Interviewer: The target is an alkyl hydroperoxide reductase subunit C/thiol specific antioxidant domain-containing protein.

Target sequence: MIFARNIDSSLTSLVKKIDAATKANSSAKMGSFVVFLASDDDAKKMEVSLPEYAKKENIKSVVLAIDNVAGPQAYNIAKDAEVTVVLYNKRTVKANYAFRKGELNEKAVEAIVKDIPKILEKDEKK

Starting binder: QNYENSVRRIDAVFRGEPMRIYAPGAFTEAELRERLMDLYGMLYGVKDDAAIARELRLRFERLPN

A model of the two together, with the target as the first chain:
Amino acid sequence: MIFARNIDSSLTSLVKKIDAATKANSSAKMGSFVVFLASDDDAKKMEVSLPEYAKKENIKSVVLAIDNVAGPQAYNIAKDAEVTVVLYNKRTVKANYAFRKGELNEKAVEAIVKDIPKILEKDEKK
Amino acid sequence: QNYENSVRRIDAVFRGEPMRIYAPGAFTEAELRERLMDLYGMLYGVKDDAAIARELRLRFERLPN
Repeated sequence: MIFARNIDSSLTSLVKKIDAATKANSSAKMGSFVVFLASDDDAKKMEVSLPEYAKKENIKSVVLAIDNVAGPQAYNIAKDAEVTVVLYNKRTVKANYAFRKGELNEKAVEAIVKDIPKILEKDEKK
Repeated sequence: QNYENSVRRIDAVFRGEPMRIYAPGAFTEAELRERLMDLYGMLYGVKDDAAIARELRLRFERLPN
């Protein structure tokens, strides 16, 4: 699950890799979401741009949603957290990443993607 | 390409808050409901599927292009 305030090339790279992993793990019922944290004005623009973005980037498995700038209250997402990534299994958080504007890069994307298999395994087989 | 790349819009209400959702058009409504039950549970810390199903309000639309 990704919370994002803006679309840029780094976010798109992460989303496309998450989309591929979600498709590859459909038998494990892996699901993935991007929740955009938007003002009312930006949300109206995204209602037009997000369908086109999903088509342009060939998104096959990721579900896109639009929420307000604060996001879900329980997550306490900081105003300067441009991208927040939450890896979870059975509705339980397993990993959490937060990035300020400009901090999400290829190295960070690779680190997150490498952690994906860990959320697909049961702990009983270590 | 456009027919393989369709997008479905879901108008959801989560605890009285409207949420606009866009999903790949290849998903069935049953698959989308299951995904959105997980989203709801993660957003509000709810694990009881029956409670989620009672609260979840979805309207499914298709966005042709």

Designer: Every structure here is predicted, and every binding outcome is computed from those structures rather than measured.

Interviewer: What do R35K and L39V do to the binder?

Designer: By the model, it is about as likely to bind as before. Both new side chains still meet target Phe33, and Val39 adds target Met1. Elsewhere, binder Asn2 and Tyr3 gain contacts while Val7 and Arg20 lose some. The starting design remains the parent, the design on which changes are made.

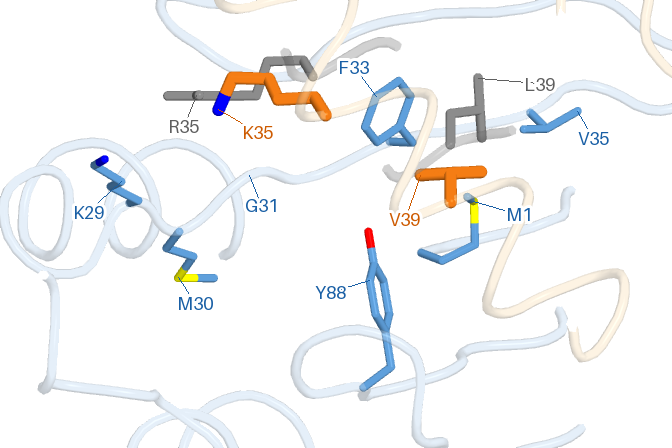
R35K and L39V, with old side chains gray, new ones orange, and target residues including Met1 and Phe33 blue. Dashes in these pictures mark polar contacts in a single prediction; the text follows the consensus of the predictions, so the two can differ.

Interviewer: What about F27N with K47L?

Designer: Binding becomes much less likely, by the model. In the parent, Phe27 rests against target Ser61, and Lys47 hydrogen-bonds to target Arg91 and Thr92. The variant cannot be placed reliably, so its contacts offer no explanation. Neither change is kept.

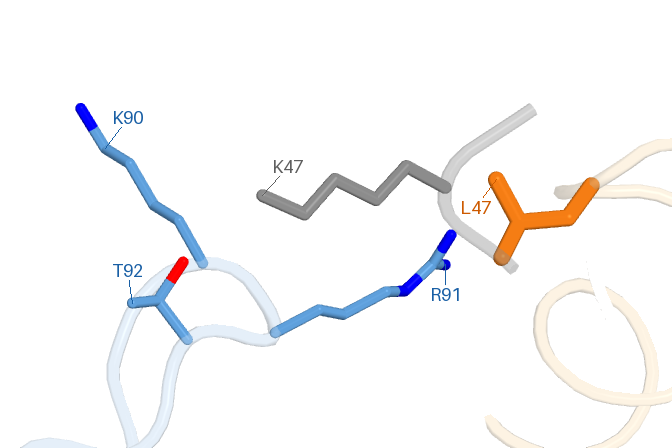
K47L laid onto the parent's pose, beside target Lys90, Arg91 and Thr92.

Interviewer: And I21V with M42R?

Designer: The model rates this less likely to bind, so the parent stays. Binder Ile21 sits against target Ala65, which valine only grazes. Binder Met42 contacts target Met1, Tyr88 and Arg91, with a backbone hydrogen bond to Tyr75; arginine retains only Tyr88. A positive charge near target Arg91 may be unwelcome, but either change could contribute.

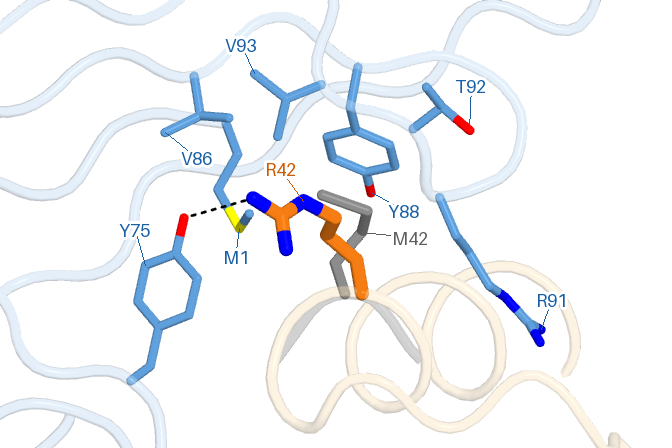
M42R among target Met1, Tyr75, Tyr88 and Arg91.

Interviewer: How do I21T and K47S fare?

Designer: They leave the design far less likely to bind, by the model, and are dropped. No dependable pose shows what replaces binder Ile21's contact with target Ala65, or binder Lys47's hydrogen bonds. Polar threonine may suit alanine's methyl group poorly, though this trial cannot separate the changes.

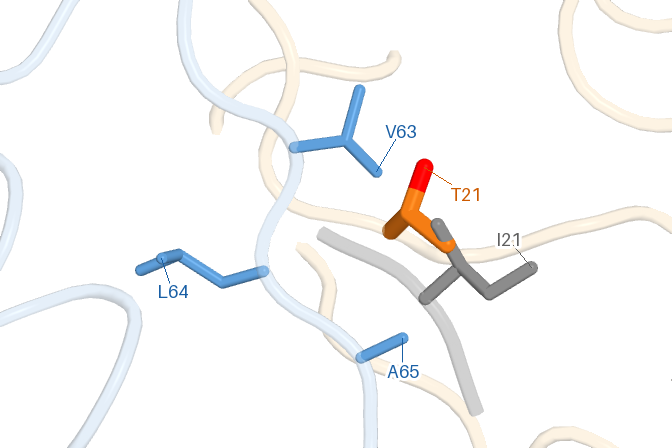
I21T beside target Val63, Leu64 and Ala65.

Interviewer: What happens with F27S and R35P?

Designer: The model finds binding much less likely, and the parent stands. Its Phe27 and Arg35 touch target Ser61 and Phe33 respectively, while the variant's placement is uncertain. Proline lacks a backbone amide hydrogen and may disrupt the binder's first helix; losing the loop's aromatic ring could also matter.

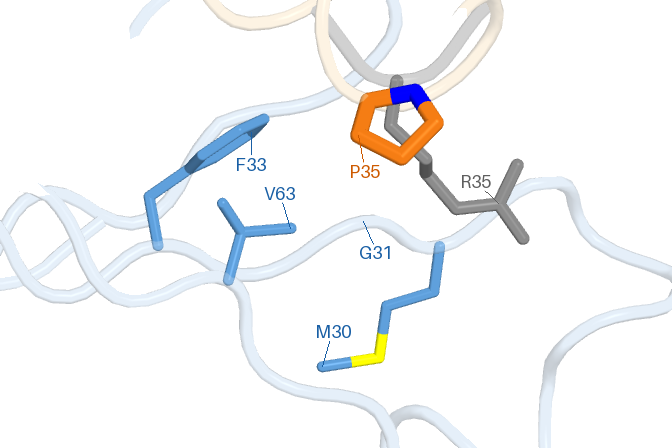
R35P near target Met30, Gly31, Phe33 and Val63.

Interviewer: What about Y22N and V46S?

Designer: This pair is also far less likely to bind, by the model, and is discarded. Tyr22, on the binder's second strand, lies against target Glu47, Leu50 and Pro51 and hydrogen-bonds to the backbones of Glu47 and Leu64. Binder Val46 only brushes target Arg91. Losing the ring seems the likelier cause, but there is no reliable pose to check.

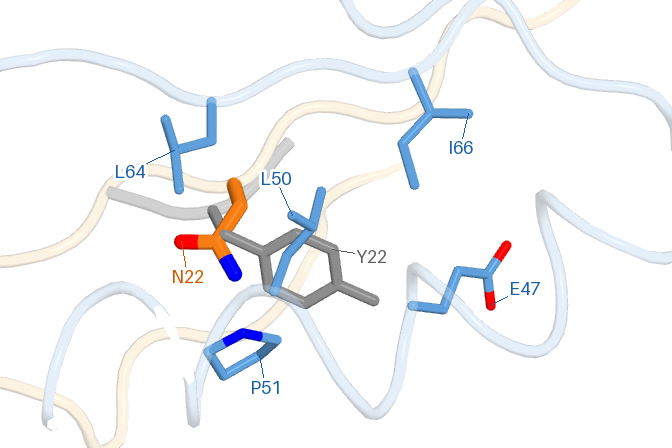
Y22N with target Glu47, Leu50, Pro51 and Leu64.

Interviewer: And Y22R together with N5V?

Designer: By the model, it is less likely to bind, so neither carries forward. Binder Arg22 keeps both hydrogen bonds and adds a salt bridge to target Glu47, but loses Leu50. Binder Val5 settles against target Lys55 and Lys60, which asparagine hardly reaches. Arginine's long chain may replace the ring's nonpolar surface only in part.

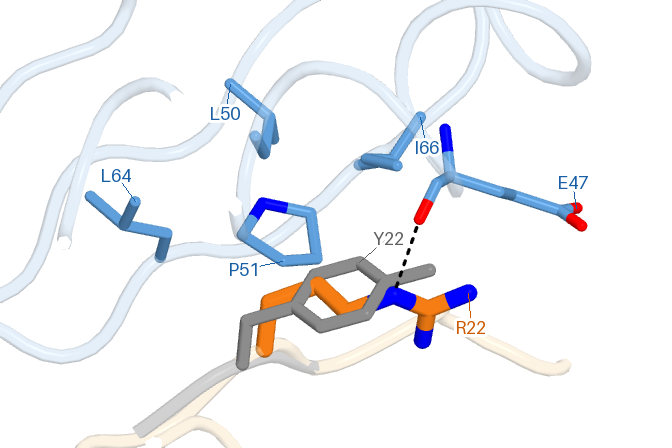
Y22R with target Glu47, Leu50, Pro51 and Leu64.

Interviewer: What if Y22N comes with M42W?

Designer: Binding is much less likely, by the model, and the parent is retained. With no trustworthy pose, the fate of the contacts made by binder Tyr22 and Met42 is unknown. Both trials containing Y22N fall sharply, which casts suspicion on asparagine and leaves tryptophan's effect unclear.

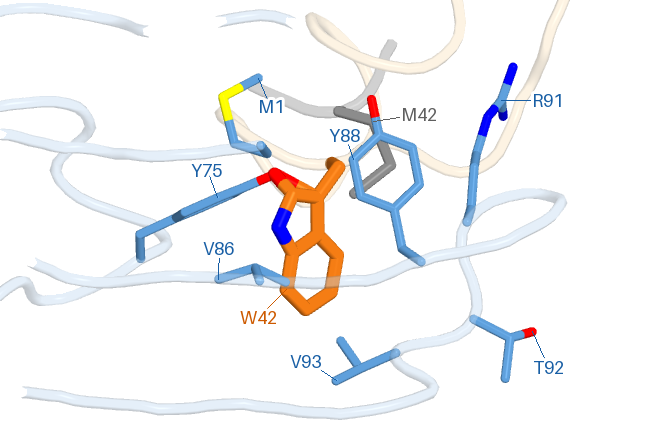
M42W among target Met1, Tyr75, Tyr88 and Arg91.

Interviewer: How about F27W and M42V?

Designer: The model sees about the same likelihood of binding, so the parent stays. Binder Val42 preserves methionine's contacts with target Met1, Tyr88 and Arg91, though not the hydrogen bond to Tyr75. Binder Trp27 only skims target Ser61. A compact nonpolar residue appears acceptable at 42.

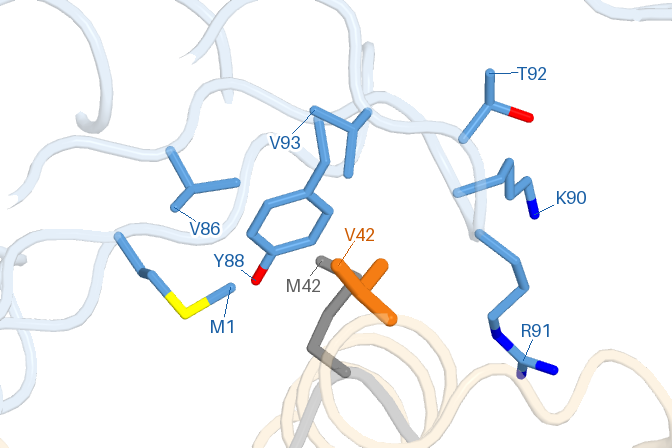
M42V beside target Met1, Tyr88 and Arg91.

Interviewer: What do M19Y and M42F give?

Designer: A design less likely to bind, by the model, which is set aside. Binder Tyr19 keeps target Asp67 but loses Ala65. Binder Phe42 trades target Met1 and Tyr75 for Val86 and Val93. A rigid ring may fit here less comfortably than methionine, though the strand change could also be responsible.

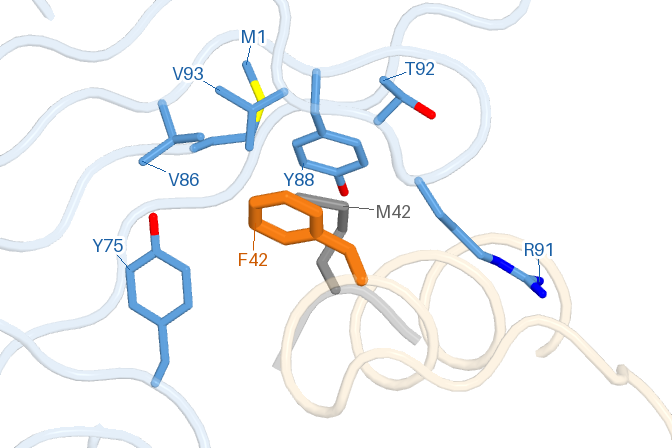
M42F among target Met1, Val86, Tyr88 and Val93.

Interviewer: And V7Y with N65V?

Designer: The modelled likelihood of binding is essentially unchanged, and so is the parent. Binder Tyr7 leaves target Pro51 and Lys55 for Ala54, Ile59, Val62 and Leu64, hydrogen-bonding to Val62's backbone. Binder Val65 loses asparagine's hydrogen bond to target Lys55. The gains and losses may cancel.

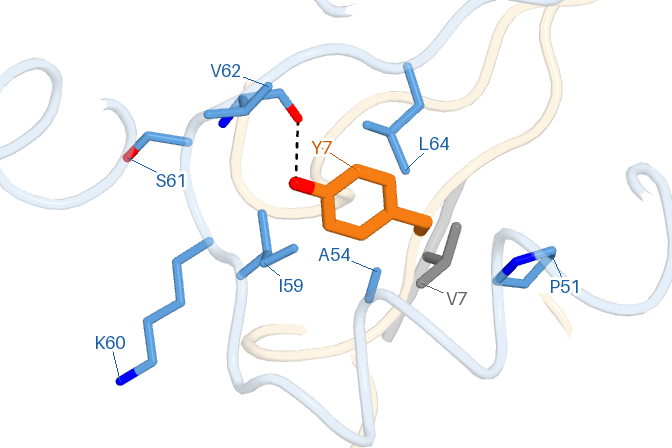
V7Y near target Ala54, Ile59, Val62 and Leu64.

Interviewer: What comes of P24L and M42Y?

Designer: The model makes this variant far less likely to bind, and it is dropped. Binder Pro24 nestles against target Lys60 and Ser61, whereas leucine meets Ala54. Binder Tyr42 hydrogen-bonds to target Tyr75 and touches Val86 and Val93, giving up Met1, Tyr88 and Arg91. Binder Tyr22 also loses target Leu50 and its hydrogen bond to Glu47, suggesting the strand shifts.

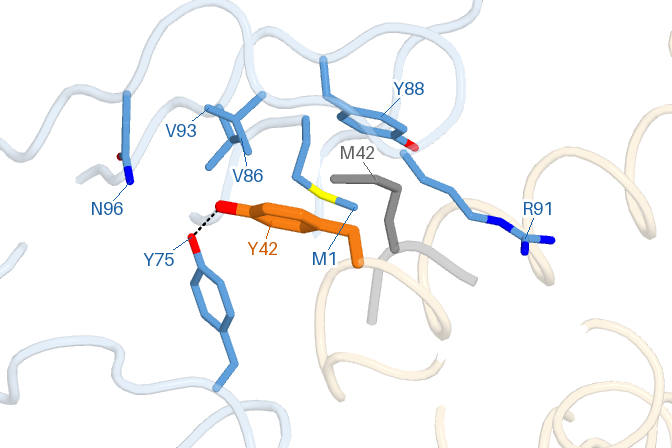
M42Y among target Tyr75, Val86, Tyr88 and Val93.

Interviewer: What about N5Y and P24Q?

Designer: Binding is less likely, by the model, so the parent holds. Binder Tyr5, like asparagine, hardly engages the target. Binder Gln24 moves to target Ala54, and binder Tyr22 suffers the same losses as with Leu24. That repetition suggests proline helps seat the strand.

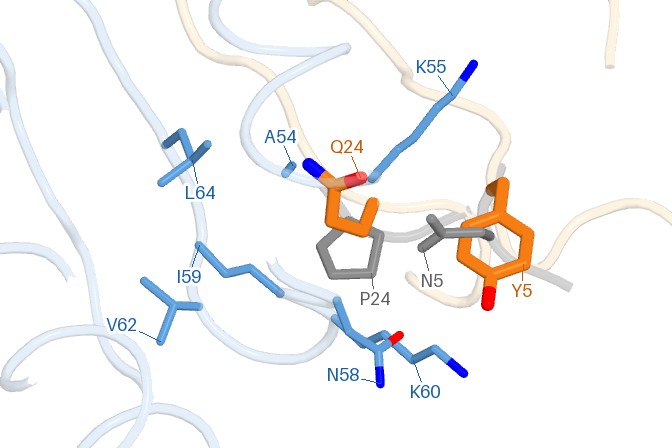
P24Q and N5Y near target Ala54, Lys55 and Lys60.

Interviewer: How do R8W and I52V fare?

Designer: This design is more likely to bind, by the model, and becomes the parent. Neither arginine nor tryptophan at binder position 8, on the first strand, holds a steady target contact. Val52, in the second helix, loses isoleucine's faint touch on target Arg91. Elsewhere, binder Arg20 gains target Ile66, binder Leu43 gains target Met1, and binder Val46 replaces Lys47 in hydrogen-bonding to target Arg91. The benefit may be indirect.

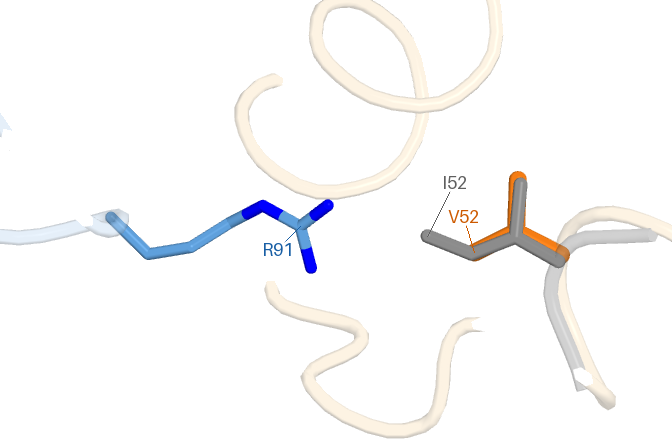
I52V beside target Arg91.

Interviewer: What about Y40M with V52I?

Designer: By the model, binding becomes more likely again, making this the parent. Position 40, in the binder's first helix, has no lasting target contact before or after, and restored Ile52 just grazes target Arg91. Binder Val7 regains target Pro51, lost in the previous trial, and binder Pro24 adds target Ile59. The fold may settle differently, but the changed residues' own contacts do not explain the gain.

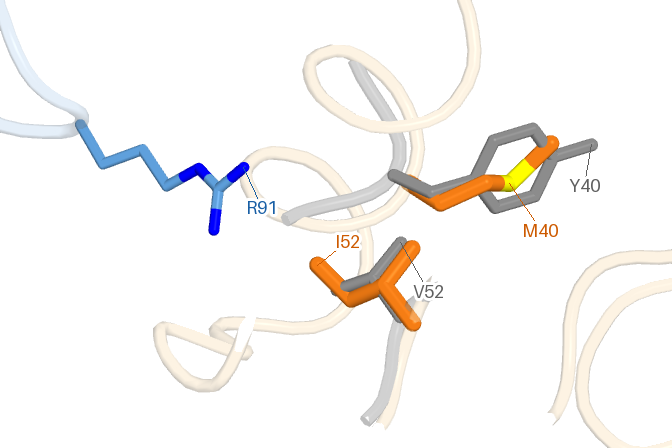
V52I and Y40M, with target Arg91.

Interviewer: And Y44F with G45Q?

Designer: The variant is about as likely to bind as its parent, by the model, and is not kept. Binder position 44 has no steady target contact with either ring. Binder Gln45 reaches target Ala74, unlike glycine, without evident benefit.

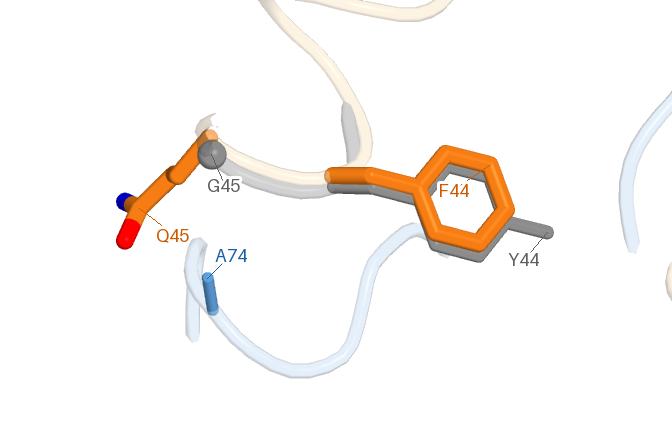
G45Q and Y44F, with target Ala74.

Interviewer: What do L39V and L63F do?

Designer: They make binding much less likely, by the model, so the parent remains. Binder Val39 keeps target Phe33 and adds Met1, while binder Phe63 touches target Pro51 as leucine does. However, binder Val7, Arg20 and Pro24 lose target Pro51, Ile66 and Ile59 respectively. L39V is tolerated in the first trial, so the bulkier Phe63 is suspect, although the parent and partner change both differ.

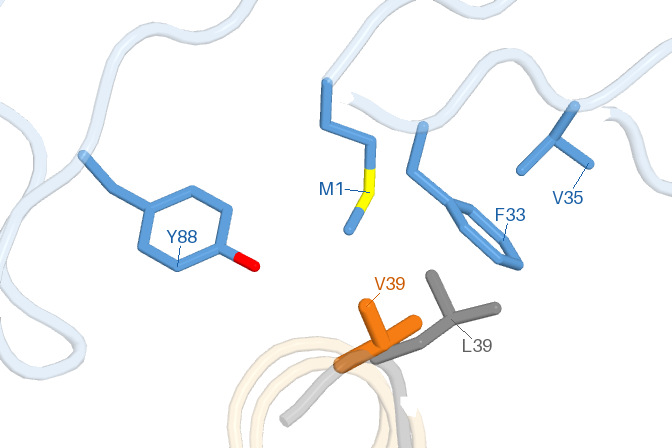
L39V near target Met1, Phe33, Val35 and Tyr88.

Interviewer: Which design comes out best overall?

Designer: The one carrying R8W and Y40M, with position 52 back to isoleucine. By the model, it is far more likely to bind than the start, and its interface is predicted with confidence.

Its sequence: QNYENSVWRIDAVFRGEPMRIYAPGAFTEAELRERLMDLMGMLYGVKDDAAIARELRLRFERLPN

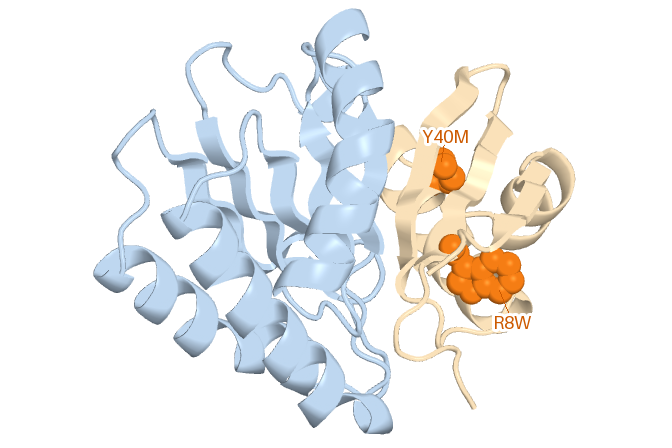
The whole final complex, with the target pale blue, the binder pale orange, and the R8W and Y40M side chains as orange spheres.

Interviewer: What does this target want from a binder?

Designer: The predictions favor a binder strand paired with the target's, through backbone hydrogen bonds from binder Arg20 and Tyr22 to target Ile66 and Leu64. Along that strand, they favor nonpolar Met19 and Ile21 over target Ala65, positive Arg20 beside target Glu47, Tyr22's ring against target Leu50 and Pro51, and Pro24 at the target's Ile59 to Ser61 loop.

The binder's first helix supplies another patch, with Arg35 and Leu39 on target Phe33, and Leu43 on target Met1, Phe3 and Pro72. Binder position 42 appears to suit a nonpolar, nonaromatic side chain, methionine or valine, against target Met1 and Tyr88. The binder's acidic Asp38 and Asp49 pair with target Arg91.

The predictions disfavor variants that shorten binder Ile21, replace Tyr22 or Pro24, or put small polar residues at 27, proline at 35, arginine or rings at 42, or phenylalanine at 63. Every trial pairs its changes, so these individual preferences are inferences. Added contacts alone do not ensure improvement, and the favored design preserves both patches while changing residues outside them.